The target is a DUF6980 domain-containing protein.

Target sequence: MKEHNCKEMRLFLLNPERPIKYEPVFREYYIEIKGSFNVITMAYCPWCGTKLPKELRGEFFDILDEQGIETDIGEYTKDERIPAEFRTDEWWKKRGL

Starting nanobody, numbered sequentially along the chain: ELQLVESGGGLVQAGGSLTVSCAASGRTKGIYIRGWSRQAPGKERELVAGIYDFGGKRYADSVKGRFTISRDNAKNTLYLQMNSLKPEDTAMYYCAAVVYREGGSPSDDGEIYWGQGTQVTVSG

The two are predicted to dock like this:
Amino acid sequence: MKEHNCKEMRLFLLNPERPIKYEPVFREYYIEIKGSFNVITMAYCPWCGTKLPKELRGEFFDILDEQGIETDIGEYTKDERIPAEFRTDEWWKKRGL
Amino acid sequence: ELQLVESGGGLVQAGGSLTVSCAASGRTKGIYIRGWSRQAPGKERELVAGIYDFGGKRYADSVKGRFTISRDNAKNTLYLQMNSLKPEDTAMYYCAAVVYREGGSPSDDGEIYWGQGTQVTVSG
């Protein structure tokens, strides 16, 4: 299990007005681009230089596909078609990813 | 191929409300974010609201508190509820979806699919 949580990253992520975000479901560290739907996925922590853990979007959808669960559109944290573990970081933590 | 069709635009008085809708059909796997942009005459297209596949929402400052994005998964339909409308909200409203590239990272510009747009005009 890997999640980057250095002091500076933690403090920066606490401010929702900042463009640096973390999504635990996919373990994704990303930067919102002003005026764009696209984001920039971060590879390294800008404060301590540590390489950030790999995002897990592909694995998420692959596992759900293997279980026959449709994921075609959704607010995954509130989609009742998806087992509860996939609405949080539990699905990848329990699998040791 | 993913197709997006907007509806629900129209003429409304200042202070009024309107809901625009975006029905999605075709390929829907890999959608990272769905949302609304708008373009007024002589201005650049601007992001209005978005909803991430994980459920997070983002709004332009100019609409925060007045507009609400939502979706109905059963109908594959995205909604934008617009309240307290102002003349400066007058624009063509475009539905968009960003599709996560197979084998790639969302850090690149994703493949963006656009609808045809629906006109919202706020008078008074």
């Amino acid at each position: 299990m890997k999640e980057h949580n250095c002091k500076e990253m933690r403090l920066f992520l606490l401010n929702p007005e900042r463009p640096i975000k973390y999504e635990p479901v996919f373990r994704e560290y990303y930067i919102e681009i002003k005026g764009s739907f696209n984001v920039i996925t971060m590879a390294y922590c800008p404060w301590c230089g540590t390489k950030l853990p790999k995002e897990l979007r592909g694995e998420f959808f692959d596992i759900l596909d293997e279980q026959g669960i449709e994921t075609d559109i959704g607010e995954y944290t509130k989609d009742e078609r998806i087992p509860a573990e996939f609405r949080t970081d539990e699905w990848w933590k329990k699998r040791g990813l | 191929e993913l197709q997006l069709v907007e509806s629900g635009g129209g003429l409304v008085q200042a202070g009024g409300s309107l809901t625009v809708s975006c029905a999605a059909s075709g390929r829907t796997k890999g959608i990272y974010i769905r949302g609304w942009s708008r373009q007024a005459p002589g201005k650049e297209r601007e992001l209005v609201a978005g909803i991430y596949d994980f459920g997070g929402k983002r709004y332009a400052d100019s609409v925060k508190g007045r507009f609400t994005i939502s979706r109905d998964n059963a109908k594959n339909t995205l909604y934008l509820q617009m309240n307290s409308l102002k003349p400066e909200d007058t624009a063509m409203y475009y539905c968009a979806a960003v599709v996560y590239r197979e084998g790639g990272s969302p850090s690149d510009d994703g493949e963006i699919y656009w609808g045809q747009g629906t006109q919202v005009t706020v008078s008074g």

All structures and outcomes here are predictions from a structural model, unverified by measurement.

## Step 1

Up, down or flat: how does Arg34→Tyr + Gly50→Leu in the binder affect predicted binding?

Result: Flat. In CDR2, Leu50 packs against target Phe37, which glycine only grazes, but in CDR1, Tyr34 loses arginine's contact with target Ile73. Gain and loss may cancel. The starting design is kept.

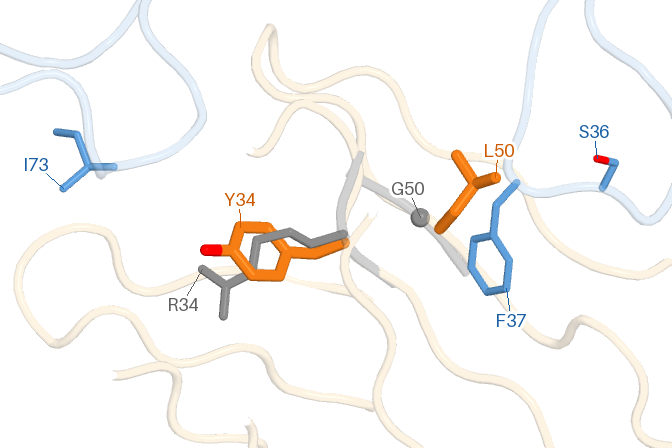
Arg34→Tyr + Gly50→Leu near target Phe37 and Ile73, with old side chains gray, new ones orange and target residues blue. Only one of the repeated predictions is pictured each time, with dashes for its possible hydrogen bonds; the discussion ignores those that don't recur across predictions.

## Step 2

Does Gly55→Ala + Arg58→Tyr gain or lose predicted affinity against the starting design?

Result: It loses heavily, and no reliable pose emerges. In CDR2, Arg58 normally lies against target Glu32 and hydrogen-bonds to the backbone of target Ile33 and Ser36. Tyrosine probably cannot reproduce those bonds, though Ala55, near target Glu75, may also contribute.

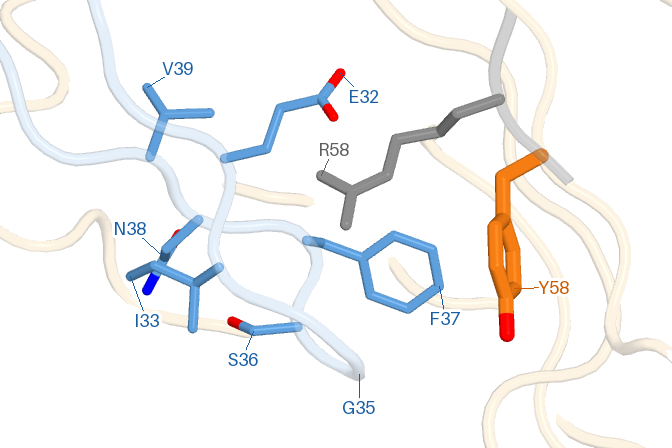
Arg58→Tyr with target Glu32, Ile33 and Ser36.

## Step 3

Is Tyr32→Phe + Ile112→Val expected to bind at least as well as the starting design?

Result: Yes, it matches it, without replacing it. Phe32 in CDR1 keeps tyrosine's packing against target Val39 and Arg57, so the hydroxyl seems dispensable. In CDR3, either residue at 112 only brushes target Asn38.

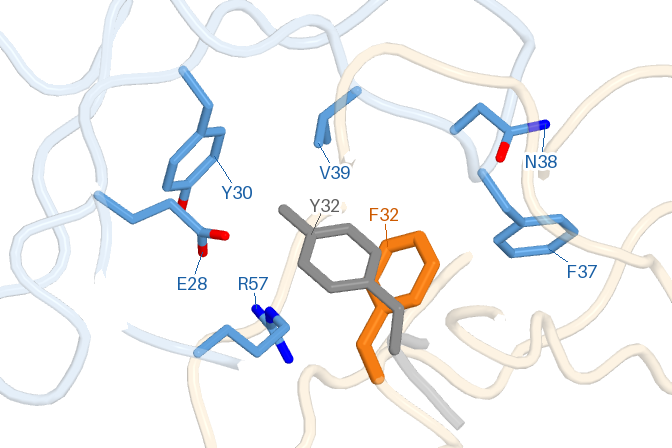
Tyr32→Phe with target Val39 and Arg57.

## Step 4

Does Gly55→Asp + Ser105→Glu move predicted binding up, down or not at all?

Result: Down, with an uncertain pose. Binder Gly55 sits beside target Glu75, which could repel an aspartate, and glycine may also suit the loop's shape. Ser105 in CDR3 has no stable contact to lose, but the two effects cannot be separated.

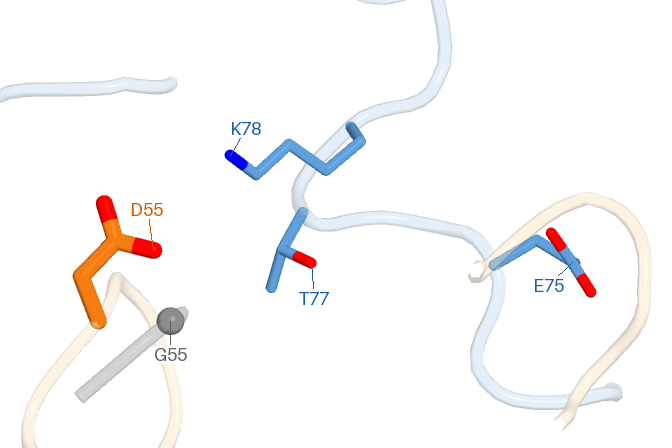
Gly55→Asp with target Glu75, Thr77 and Lys78.

## Step 5

Is affinity predicted to rise or fall with Gly35→Arg + Asp53→Ile?

Result: It falls sharply, and the binder cannot be placed reliably. Asp53 in CDR2 forms a salt bridge with target Arg57 and nestles against target Phe26 and Tyr76. Isoleucine cannot supply that charge. In CDR1, arginine may be too large for Gly35's place near target Phe37.

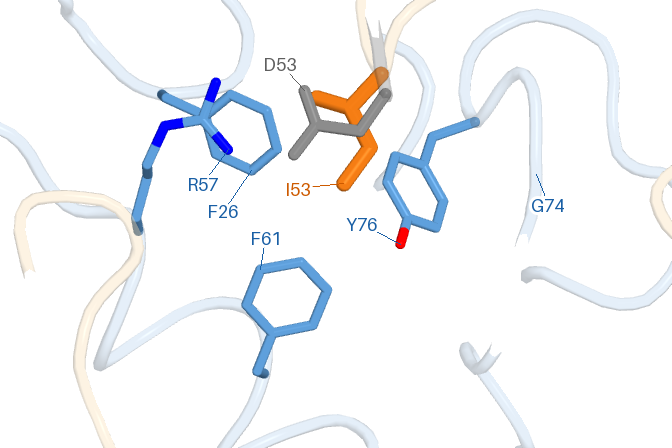
Asp53→Ile laid onto the earlier design's pose, with target Phe26, Arg57 and Tyr76.

## Step 6

Does Lys29→His + Phe54→Asp + Pro106→Val at least equal the starting design in predicted binding?

Result: No, it falls far short, with no dependable pose. Phe54 in CDR2 rests on target Glu23, Phe26 and Tyr30, an acidic and aromatic patch that should suit aspartate poorly. Losing binder Lys29's salt bridge to target Asp65, or the rigidity of Pro106 in CDR3, could also matter.

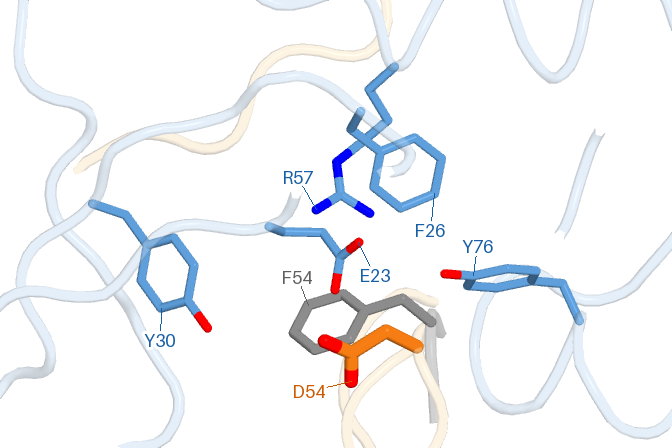
Phe54→Asp with target Glu23, Phe26 and Tyr30.

## Step 7

Up, down or flat: where does predicted binding go with Phe54→Arg + Ser105→Leu + Ser107→Met?

Result: Far down, and the pose is unresolved. Arginine could complement target Glu23, but it gives up the ring that meets target Phe26 and Tyr30. The CDR3 serines make little or no contact, though their bulkier replacements may add to the loss.

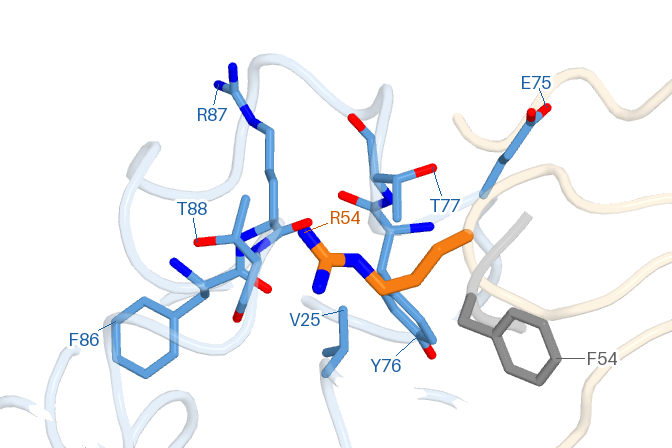
Phe54→Arg laid onto the earlier design's pose, with target Val25, Glu75 and Tyr76.

## Step 8

Does Tyr32→Leu + Tyr52→Arg gain or lose computed affinity?

Result: Neither; it is conserved. In CDR2, Arg52 trades tyrosine's hydrogen bond to target Glu32 for a salt bridge to target Glu28 and a hydrogen bond to target Tyr30. Possibly offsetting this, it nears the like charge of target Arg57, while binder Leu32 loses the ring's packing against target Val39 and Arg57. Neither change is kept.

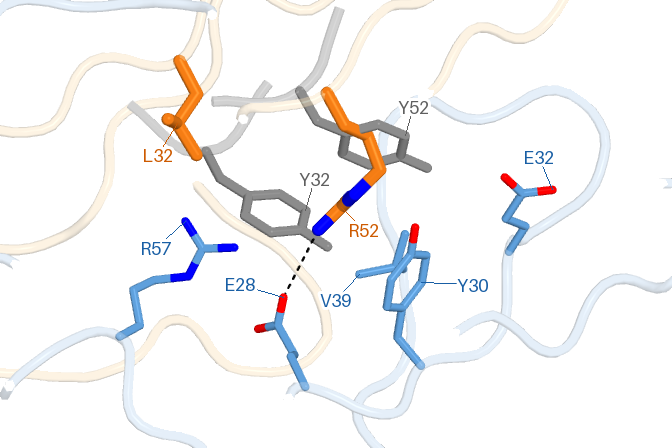
Tyr32→Leu + Tyr52→Arg with target Glu28, Tyr30 and Arg57.

## Step 9

With the starting design as the bar, is Tyr32→Glu + Phe54→Arg + Gly110→His predicted to clear it?

Result: No, it misses widely, without a credible pose. Charges replace the rings that cover target Val39, Phe26 and Tyr30, probably costing hydrophobic packing. Histidine might also disturb the backbone hydrogen bond from binder Gly110 to target Asn38.

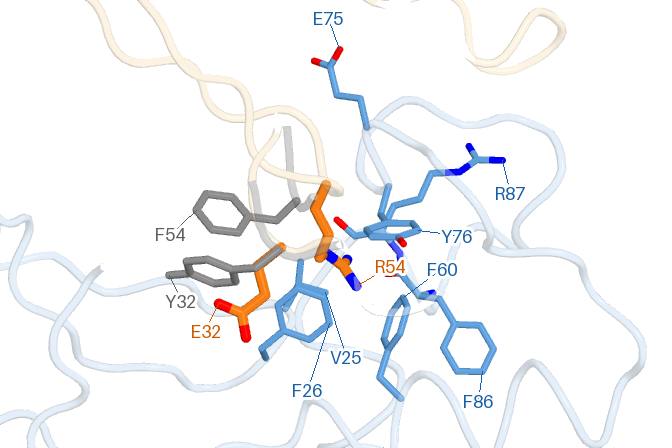
Tyr32→Glu + Phe54→Arg laid onto the earlier design's pose, with target Val25, Phe26 and Tyr76.

## Step 10

Is modelled binding up, down or flat with Gly35→Trp + Tyr52→Trp?

Result: Far down, with no reliable placement. Trp52 lacks the hydroxyl with which binder Tyr52 can bond to target Glu32, and Trp35 puts the largest side chain where glycine skims target Phe37. Crowding at either site is plausible.

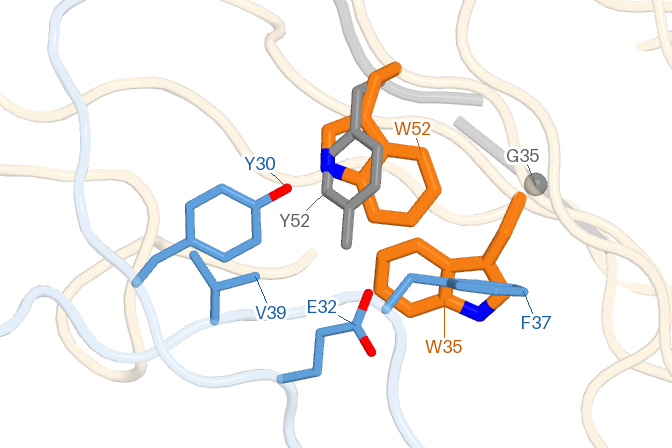
Gly35→Trp + Tyr52→Trp with target Tyr30, Glu32 and Phe37.

## Step 11

Does Ile31→Val + Ser105→Pro + Gly110→Asp gain or lose predicted affinity?

Result: It gains a great deal. Val31 in CDR1 settles against target Ile73, which isoleucine only grazes. In CDR3, Pro105 makes new contact with target Thr41 and Glu55, and Asp110 keeps the backbone bond to target Asn38. Nearby, binder Pro106 now meets target Arg57, while binder Asp108 bonds backbone to backbone with target Val39 and leans on target Ile40.

The loop seems better seated, though no single change can take the credit. All three carry forward in the best design so far.

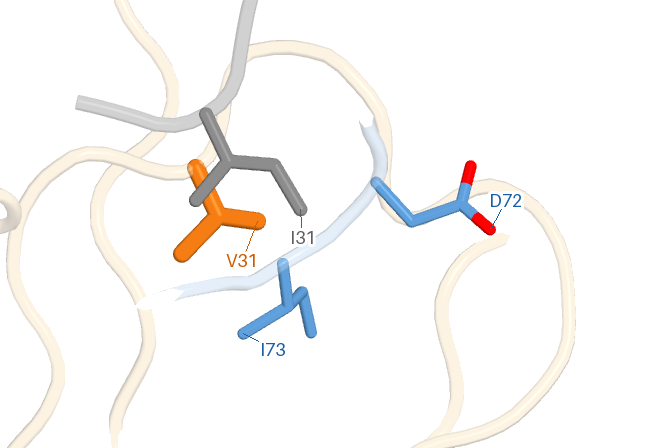
Ile31→Val with target Asp72 and Ile73.

## Step 12

Is Arg34→Met + Asp108→Pro expected to bind at least as well as the best design so far?

Result: Yes, it surpasses it, and both changes carry forward. Binder Met34 retains the contact with target Ile73, and an uncharged chain may suit that hydrophobic partner better. Binder Pro108 stays against target Ile40 but, lacking an amide hydrogen, loses the backbone bond to target Val39. A stiffer loop might compensate, as might binder Tyr52's new packing against that valine.

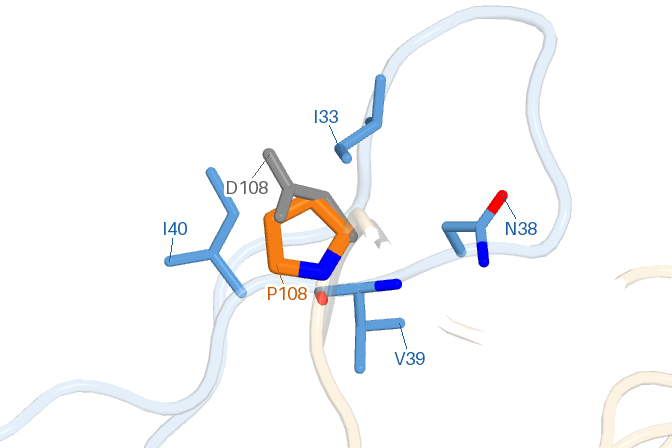
Asp108→Pro with target Val39 and Ile40.

## Step 13

Up, down or flat: how does Gly104→Gln + Pro108→Glu affect predicted binding?

Result: Flat, so neither is adopted. In CDR3, Glu108 restores the backbone bond to target Val39, adds one to target Asn38 and still touches target Ile40. These bonds may merely balance proline's lost rigidity. Binder position 104 has no lasting contact either way.

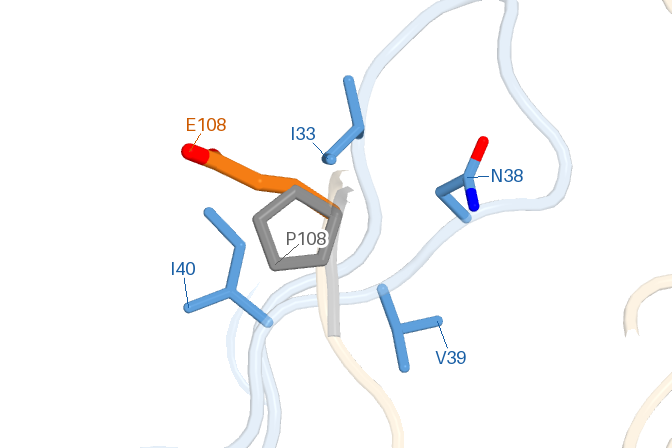
Pro108→Glu with target Asn38, Val39 and Ile40.

## Step 14

Does Phe54→Met + Ala96→Gly + Val98→Leu gain or lose modelled affinity against the best design so far?

Result: It loses substantially. Binder Met54 still reaches target Glu23 and Phe26, but no longer Tyr30. In CDR3, Gly96 nearly loses alanine's contact with target Phe37, while Leu98 keeps its own and adds target Asn38. Binder Tyr52's bond to target Glu32 also disappears. Poorer packing around either aromatic site could be responsible.

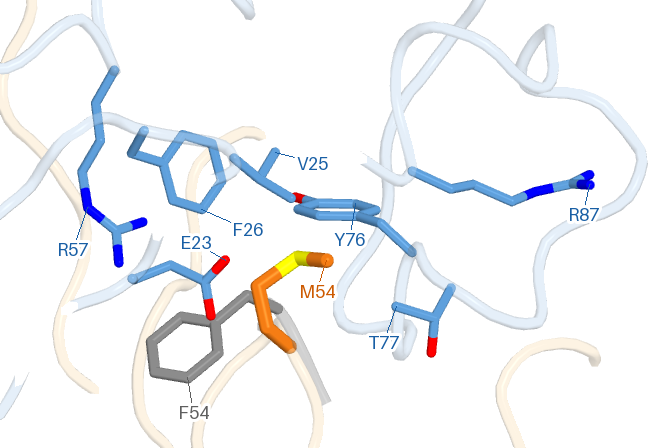
Phe54→Met with target Glu23, Val25, Phe26 and Tyr76.

## Step 15

Does Pro105→Ser + Ser107→Gly reach the predicted affinity of the best design so far?

Result: Yes, it draws level, and is not carried forward. Binder Ser105 keeps proline's contacts with target Thr41 and Glu55 and hydrogen-bonds to the latter. Binder Gly107 turns a glancing contact with target Asn38 into a backbone bond. Proline at 105 thus appears nonessential in this setting.

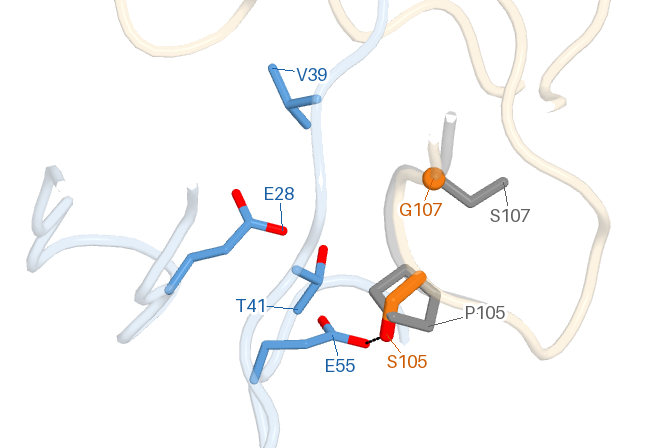
Pro105→Ser + Ser107→Gly with target Val39, Thr41 and Glu55.

## Step 16

Does Ile33→Leu + Arg101→Pro + Pro108→Glu send predicted binding up, send it down or leave it flat?

Result: Down, and the contacts do not explain why. Leu33 in CDR1 still meets target Phe37, binder position 101 still has no stable contact, and binder Glu108 engages target Val39 and Ile40. Since Glu108 is tolerated in step 13, leucine's shape or proline's constraint on CDR3 is the likelier cause.

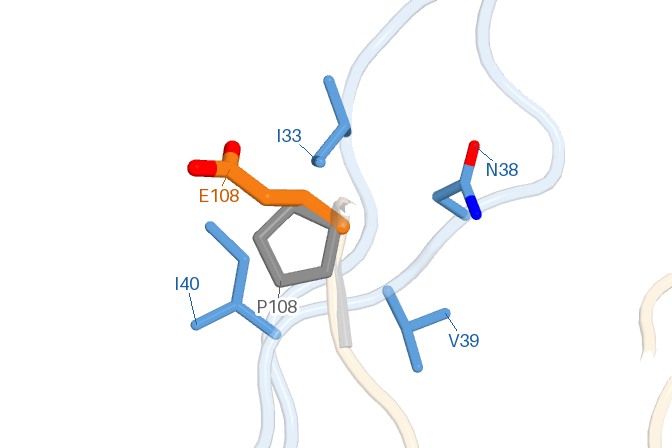
Pro108→Glu with target Ile33, Val39 and Ile40.

## Step 17

Is affinity expected to rise or fall with Phe54→Lys + Val98→Ser + Pro106→Ile?

Result: It falls steeply. Binder Lys54 forms a salt bridge with target Glu23 but leaves target Phe26 and Tyr30. Binder Ile106 loses proline's backbone bond to target Thr41 and its packing against target Arg57. Binder Ser98 stays on target Phe37 and bonds to its backbone. The new polar contacts apparently cannot repay these losses.

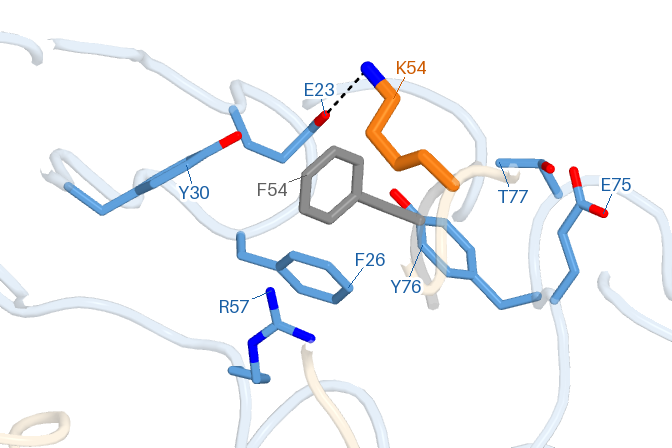
Phe54→Lys with target Glu23, Phe26 and Tyr30.

## Step 18

Is Asp53→Ser + Phe54→Val + Pro106→Arg predicted to do at least as well as the best design so far?

Result: No, it falls far below. Binder Ser53 keeps a backbone bond to target Tyr76 but loses the salt bridge to target Arg57. The smaller Val54 misses target Tyr30, and Arg106 loses proline's hold on target Thr41 and Arg57. Any of the three could contribute.

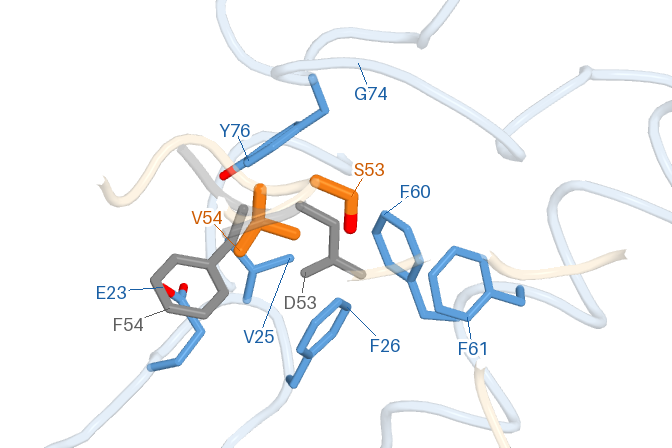
Asp53→Ser + Phe54→Val with target Glu23, Phe26 and Tyr76.

## Step 19

Up, down or flat: what does Asp53→Asn + Asp110→His do to computed binding?

Result: Far down. Binder Asn53 preserves aspartate's size and backbone bond to target Tyr76, but loses the salt bridge to target Arg57 and contact with target Phe26. This suggests the charge matters, although binder His110 also gives up the bond to target Asn38.

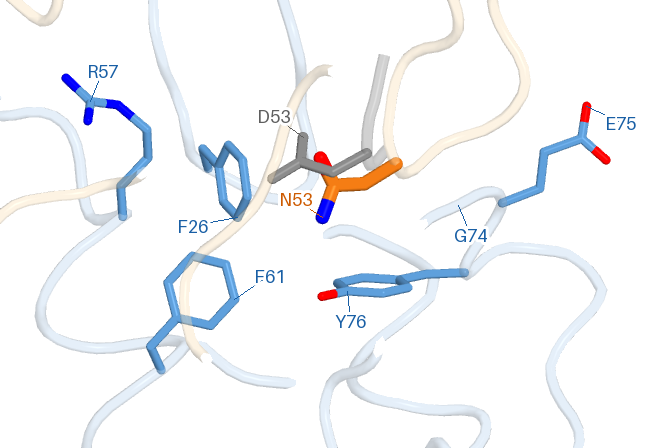
Asp53→Asn with target Phe26, Arg57 and Tyr76.

## What the target wants

The best design overall carries Ile31→Val + Arg34→Met + Ser105→Pro + Asp108→Pro + Gly110→Asp and is predicted to bind far better than the start.

Final sequence: ELQLVESGGGLVQAGGSLTVSCAASGRTKGVYIMGWSRQAPGKERELVAGIYDFGGKRYADSVKGRFTISRDNAKNTLYLQMNSLKPEDTAMYYCAAVVYREGGPPSPDDEIYWGQGTQVTVSG

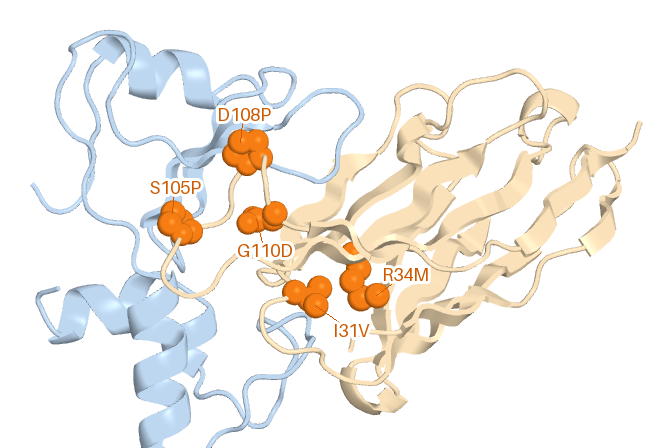
The final complex, with the target pale blue, the binder pale orange and side chains that differ from the start as orange spheres.

In CDR2, the predictions favor an acid at 53 facing target Arg57, phenylalanine at 54 against target Phe26 and Tyr30, and arginine at 58 bonding to the target backbone. Every variant that replaces one of these fares far worse, though always alongside other changes.

They also favor hydrophobic side chains at binder 31 and 34 against target Ile73, and at binder 33, 47, 96 and 98 around target Phe37. CDR3 does best lying along target Asn38 to Thr41, with backbone bonds from binder Pro106 and Asp110. Binder positions 32, 52, 105 and 108 accept some variety.

The predictions argue against bulk at binder Gly35, replacing binder Gly55 or Pro106, neutralizing binder Asp53, and trading the ring of binder Phe54 for a charged or aliphatic side chain, even one that makes a new salt bridge.